# Substitutions in a minibinder against YdaF

The starting design is a 67-residue minibinder against the ribosomal N-acetyltransferase YdaF of Piscirickettsia salmonis.

Target sequence: MHADHLIGVFNISEIVRGCFQSAYLGYYAFEPFANQGYMTQGLRLLVEHAFNTLKLHRLEANIRPENNASSKLVKKVGFQKEGYSPNYLYLDGAWRDHERWAIIVSQK

Starting binder: MSEREVELFLFEFKDGSILALLSFDAEPGRRLLEAARREDPSAERAQEAVIRYARERYGVKDARPVI

In silico complex, binder last:
Amino acid sequence: MHADHLIGVFNISEIVRGCFQSAYLGYYAFEPFANQGYMTQGLRLLVEHAFNTLKLHRLEANIRPENNASSKLVKKVGFQKEGYSPNYLYLDGAWRDHERWAIIVSQK
Amino acid sequence: MSEREVELFLFEFKDGSILALLSFDAEPGRRLLEAARREDPSAERAQEAVIRYARERYGVKDARPVI
């Protein structure tokens, strides 16, 4: 059994309040535990915290088109693709296209 | 049968950003993040320290940080 037990890390950034109540989501999954469902469990917990404790309305993740593992993960949690952003972020030596995915809190 | 219970440890930084560590045991992750914060008080730098630690031990698969 691993002594360190770290599975991954999430970040919530660029929190905008007022009429938006939105933030950006990023994450990294650590190799021994990747693709085993733990990140899905963690992201569900994070979304619950974001909506119920932070009172956010929306979380947004921008995902490179070729990153199918990430788009599958966020889709599984309930994110939906909203659009496509050409040359969105400078990564790995170039400006990279991204897909915009978001999850919106359900109205009650 | 529950395989392993996961825990999420969250820290809010002065700029309002949040870093959340996912682990089977939050104590080692909390200590790592707290140590990184003492040296680097920003969420971005603290996250880089955590990722560097994990990469040295077992590797990292990521979804790039968003803006």

The binder's second strand pairs with the target's backbone: binder I18, A20, L22 and F24 hydrogen-bond to target I12, F10, I7/G8 and H5. The binder's first strand lies against target Y38, L45, L46 and H49, and its second helix covers target V9, Y28 and F30.

All structures and binding outcomes here are computed, and none comes from an experiment. Each round modifies the reference, the best design so far. Residues belong to the binder unless marked as the target's.

## Round 1: R4->G

R4->G leaves predicted binding about level. This loop arginine only grazes target Y38, and glycine makes no lasting contact, so the side chain appears dispensable here. The starting design remains the reference.

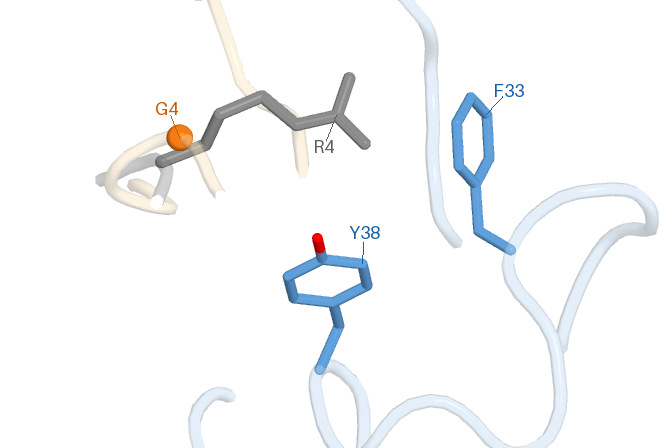
R4->G near target F33 and Y38, with the old side chain gray, the new one orange and target residues blue. Here and below, any dashes link polar atoms that lie close in one sampled model; only those that persist from model to model count as bonds in the text.

## Round 2: I67->A

With I67->A, predicted binding is essentially unchanged. The terminal isoleucine rests on target L89, while alanine meets target Y24 instead, suggesting a tail with no firm anchorage. The substitution is not kept.

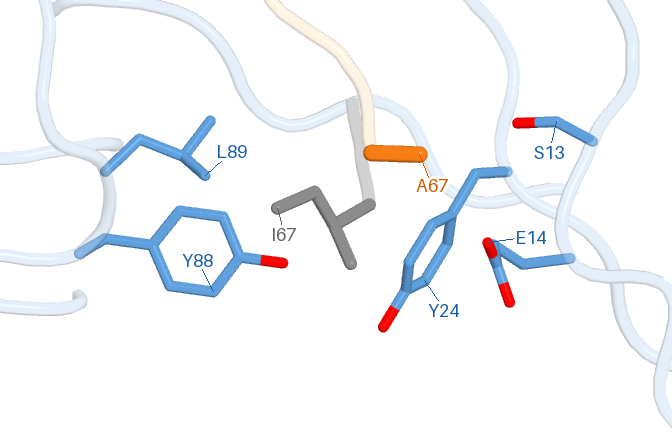
I67->A with target S13, E14, Y24, Y88 and L89.

## Round 3: S23->Y + Y58->F + K61->W

S23->Y + Y58->F + K61->W gives a poorer predicted binder. Y23 adds contact with target H5, and W61 reaches target A29. In the second helix, F58 lacks the hydroxyl that bonded to the backbone of target L6, and it also leaves target F30. No single cause can be assigned, and all three are dropped.

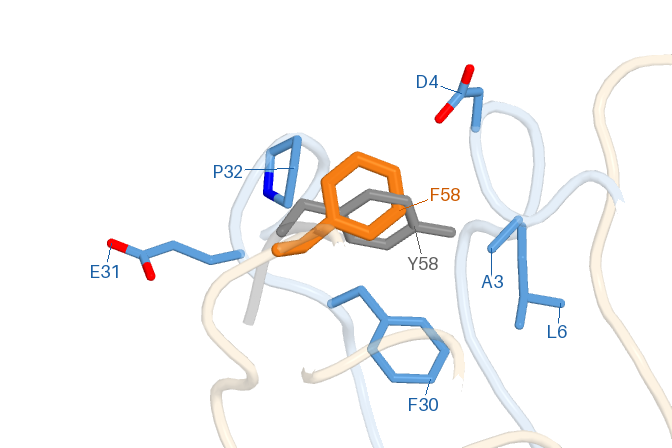
Y58->F with target A3, D4, L6, F30, E31 and P32.

## Round 4: D25->E

The D25->E variant is a far poorer predicted binder and is discarded. The loop aspartate only brushes target H5, and the variant cannot be placed reliably on the target. The contacts do not explain why one extra methylene costs so much.

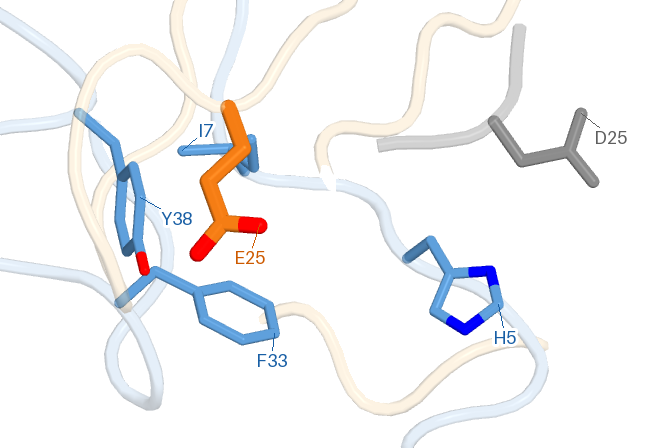
D25->E, overlaid on the earlier pose, with target H5, I7, F33 and Y38.

## Round 5: S23->E

S23->E also makes a poorer predicted binder. Both side chains touch target L6 from the second strand, while Q47 loses its packing against target N11. A longer, charged group may sit badly beside that leucine. Serine stays.

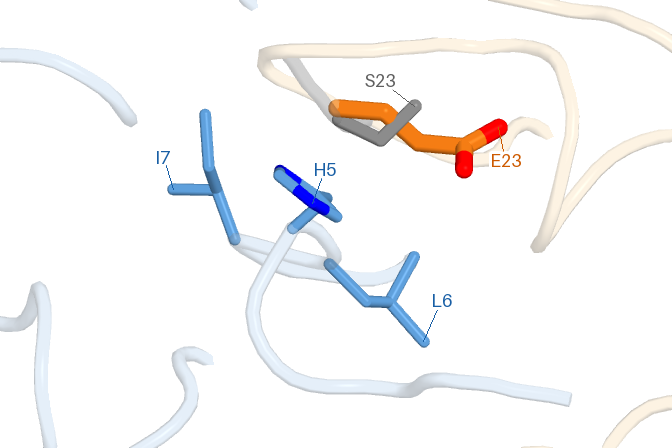
S23->E beside target H5, L6 and I7.

## Round 6: S23->A + F24->R + I67->A

Together, S23->A + F24->R + I67->A make little difference to predicted binding. R24 keeps the backbone bond to target H5 and contact with target I7, but gives up target F33 and Y38. Both alanines touch the target only lightly. L22 picks up target Y38, possibly compensating. The reference is unchanged.

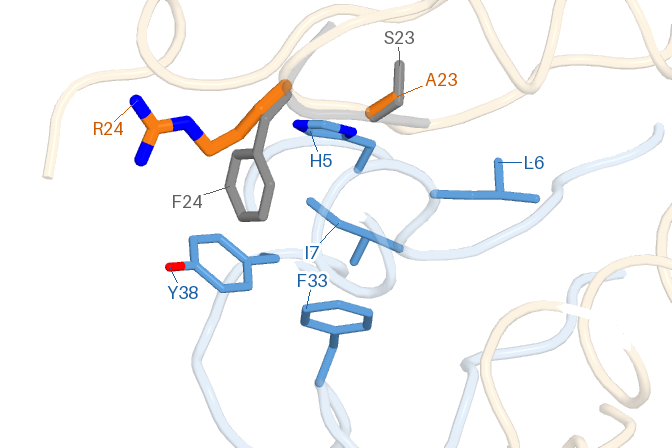
F24->R and S23->A with target H5, L6, I7, F33 and Y38.

## Round 7: Q47->E + Y58->F + A63->K

Q47->E + Y58->F + A63->K is predicted to bind about as well as the reference and is not adopted. E47 still hydrogen-bonds to target N11 but leaves target V9, and K63 finds no stable partner. F58 again loses the bond to target L6, which therefore seems expendable in this combination.

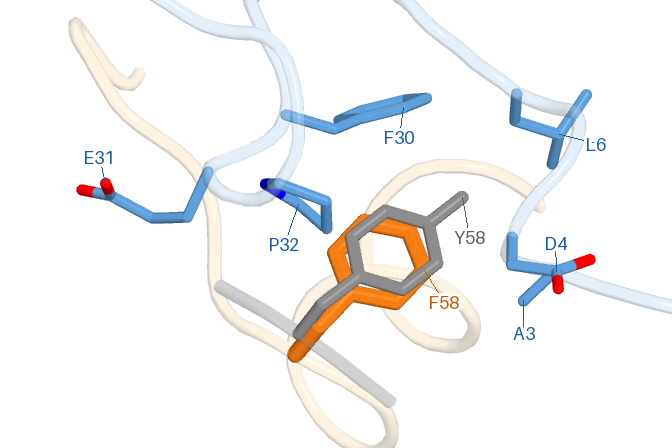
Y58->F among target A3, D4, L6, F30, E31 and P32.

## Round 8: G29->I

Predicted binding holds steady with G29->I. The isoleucine extends from the first helix onto target L6, which glycine scarcely reaches, but F24 loses its backbone bond and packing with target H5. Gain and loss may cancel, and glycine is retained.

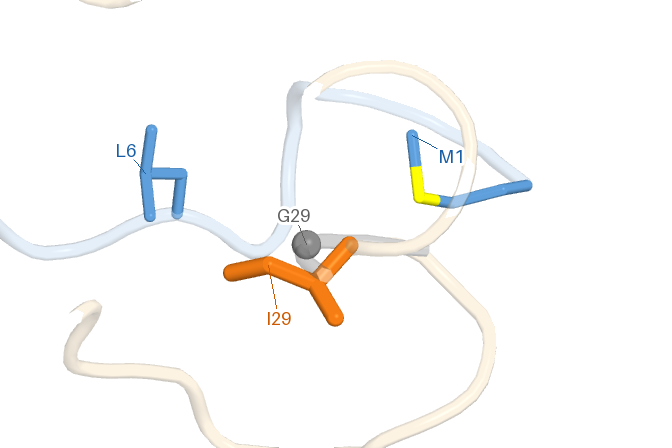
G29->I near target M1 and L6.

## Round 9: E3->M + L8->F + L19->E

A poorer predicted binder results from E3->M + L8->F + L19->E. M3 gains target G37 and Y38, and F8 adds target G42 to leucine's contacts. E19 keeps target N11 but loses target V9. Crowding at position 8 or charge at 19 could be responsible, though neither is isolated. The set is dropped.

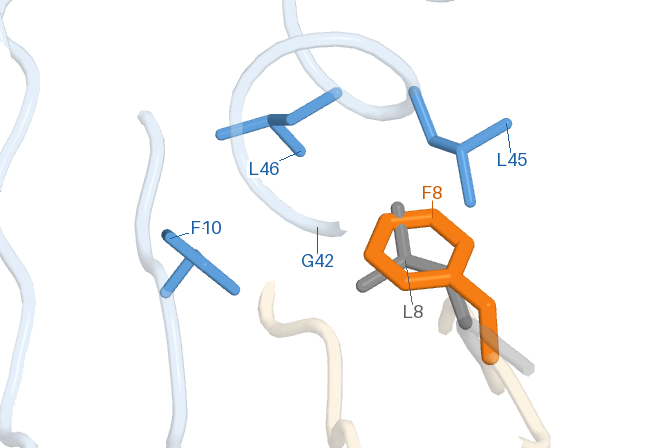
L8->F against target F10, G42, L45 and L46.

## Round 10: S23->A

S23->A alone is neutral for predicted binding and is not kept. Alanine makes lighter contact with target L6 than serine does. With the poorer results for glutamate and the tyrosine-containing set, this suggests that a small side chain suits the position.

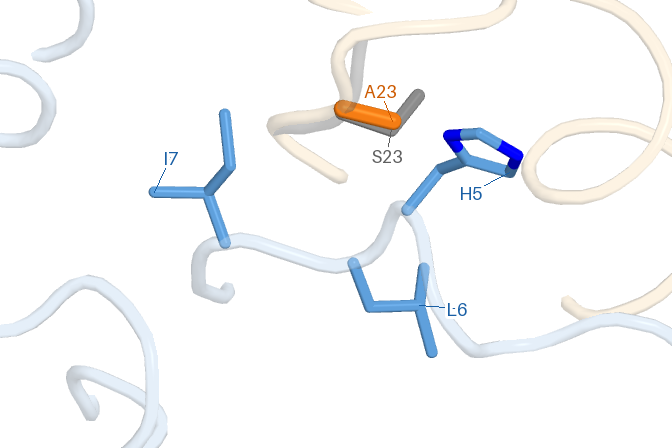
S23->A beside target H5, L6 and I7.

## Round 11: A20->E

A20->E yields a poorer predicted binder. The backbone pairing with target F10 survives, but glutamate now presses against target F10 and L46, and L8 loses both. A charge seems to intrude on a hydrophobic cluster and displace the leucine. Alanine stays.

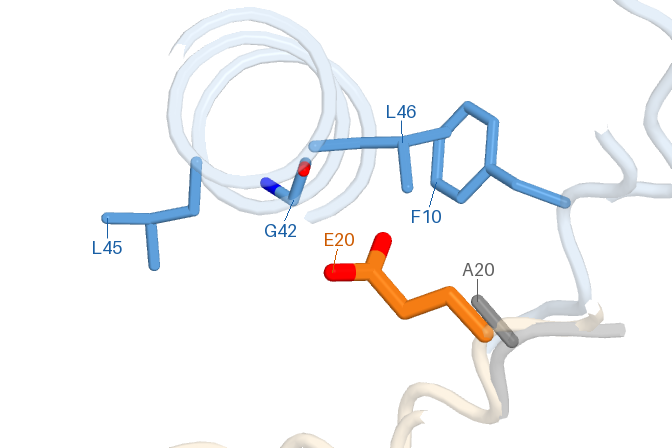
A20->E with target F10, G42, L45 and L46.

## Round 12: A54->L

With A54->L, the design is a poorer predicted binder and is set aside. Either residue touches target F30, but Q47 now loses target V9, Y28 and its hydrogen bond to target N11. The extra bulk plausibly levers the second helix away from the target.

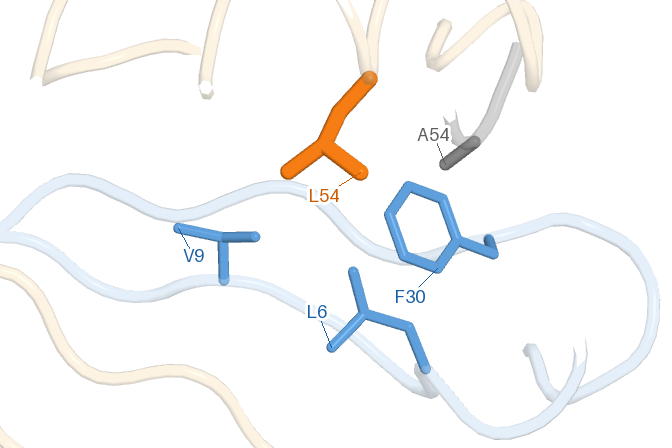
A54->L with target L6, V9 and F30.

## Round 13: Y53->V + A63->V + V66->L

Y53->V + A63->V + V66->L comes out even with the reference in predicted binding. V53 loses tyrosine's contact with target L6, V63 gains target Y28, and position 66 moves from target A61 to Y27. The exchanges bring no apparent net benefit, and none is carried forward.

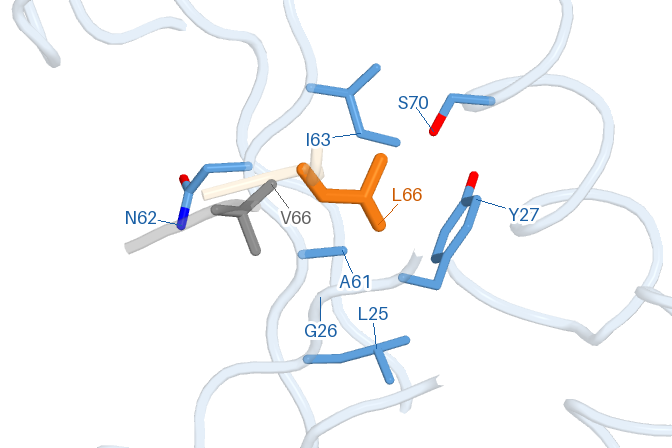
V66->L, with the old binder overlaid on the new pose, near target L25, G26, Y27 and A61.

## Round 14: L21->I + P28->L + I67->A

L21->I + P28->L + I67->A produces a better predicted binder, which becomes the reference. In the second strand, I21 settles against target V9, which leucine only skims. In the first helix, L28 covers target H5 and L6, where proline had no lasting contact. A67 leaves target L89, and E44 gains a hydrogen bond to target S13. Since I67->A alone was neutral, the added hydrophobic packing is the likelier source, though positions 21 and 28 cannot be separated.

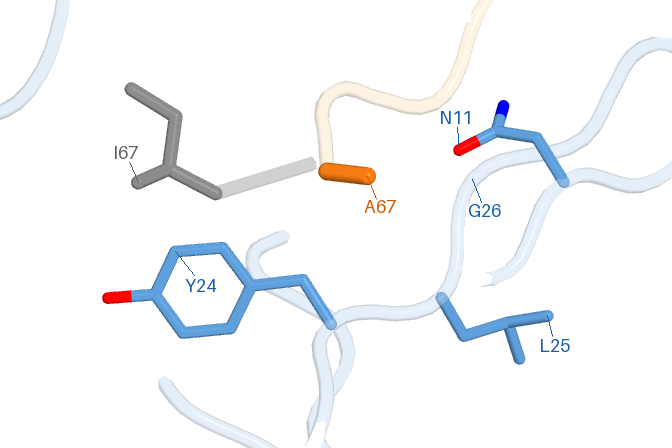
I67->A, with the old binder overlaid on the new pose, near target N11, Y24, L25 and G26.

## Round 15: E3->M + D62->E + A67->N

The E3->M + D62->E + A67->N variant is a better predicted binder and takes over as the reference. The longer loop residue E62 lies against target F30, which aspartate hardly reaches. M3 brushes target Y38, and binder N67 brushes target N62 and N67. A close approach between the like charges of E44 and target E14 also disappears. Any of these could contribute.

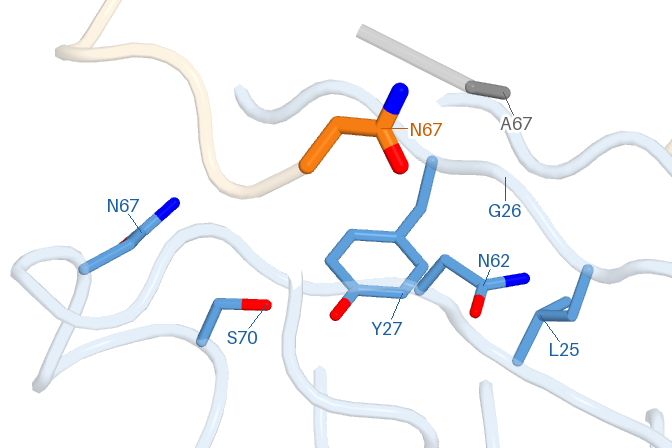
A67->N, with the old binder overlaid on the new pose, near target Y27, N62, N67 and S70.

## Round 16: P65->R

P65->R gives a better predicted binder and is carried forward. Proline makes only glancing contact with target Y28 and N67. Arginine lies against target Y28, and its backbone hydrogen-bonds to target N67 and S70. Neighbouring R64 gains backbone pairing with target A29 and a hydrogen bond to target N35. Removing proline frees a backbone amide and may let the third strand pair properly, so the benefit need not come from charge.

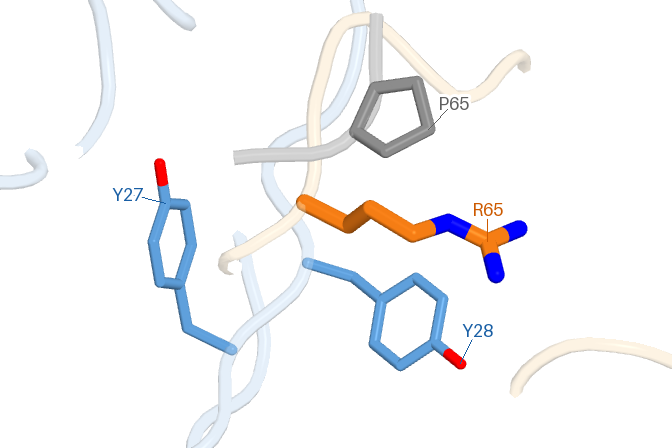
P65->R beside target Y27 and Y28.

## Round 17: F24->R

F24->R on its own makes a far poorer predicted binder and is rejected. Arginine still reaches target I7, F33 and Y38, but loses the backbone bond and packing with target H5, while I21 and I51 lose target V9. The charge may disturb this largely hydrophobic site and the adjoining strand. Round 6 tolerated R24 with the backbone bond intact, so the cost appears to depend on context.

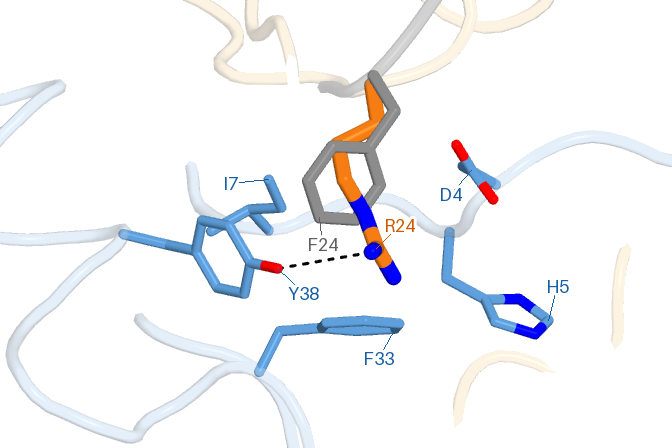
F24->R with target D4, H5, I7, F33 and Y38.

## Round 18: L10->P + E62->N + N67->A

L10->P + E62->N + N67->A is a poorer predicted binder, so the reference stands. P10 still touches target H49, N62 trades target Y28 and F30 for backbone pairing with target E31, and A67 moves from target L91 to Y27. A20 and I21 lose packing on target F10 and V9. Proline could distort the first strand, but its effect is not isolated.

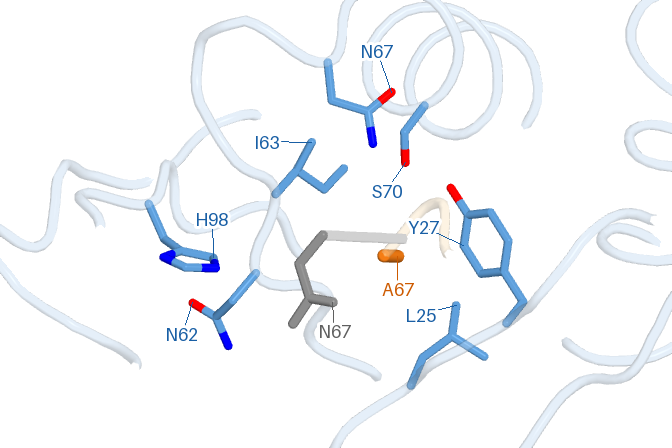
N67->A near target L25, Y27, N62, N67, S70 and H98.

## The final design

The best design is that of round 16, a far better predicted binder than the start, with a confidently modelled interface. It carries E3->M + L21->I + P28->L + D62->E + P65->R + I67->N.

Final binder: MSMREVELFLFEFKDGSILAILSFDAELGRRLLEAARREDPSAERAQEAVIRYARERYGVKEARRVN

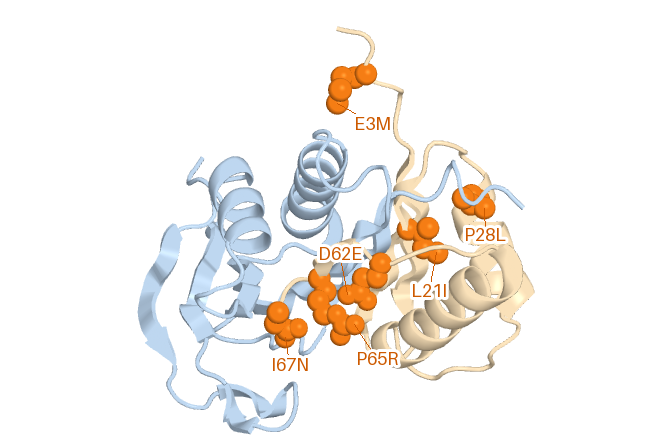
The final complex, with the target pale blue, the binder pale orange and side chains that differ from the start as orange spheres.

## What this target wants

The predictions favor backbone pairing along two stretches of the target. Binder positions 18 to 24 follow target H5 to I12, and positions 61 to 66 follow target Y27 to E31, helped by arginine in place of proline at 65.

Hydrophobic side chains fill in around these bonds: L8 and L22 at target F10, F24 among target I7, F33 and Y38, and I51 at target V9. I21 at target V9, L28 at target H5 and L6, and E62 at target F30 arrive in favorable combinations, without individual proof. Q47 supplies a polar partner for target N11.

The predictions favor small residues at 20, 23 and 54, and keeping aspartate at 25. They argue against glutamate at 20 or 23, leucine at 54 and, in the final design, arginine at 24. Extra contact appears to help only when it leaves the paired strands and the second helix seated.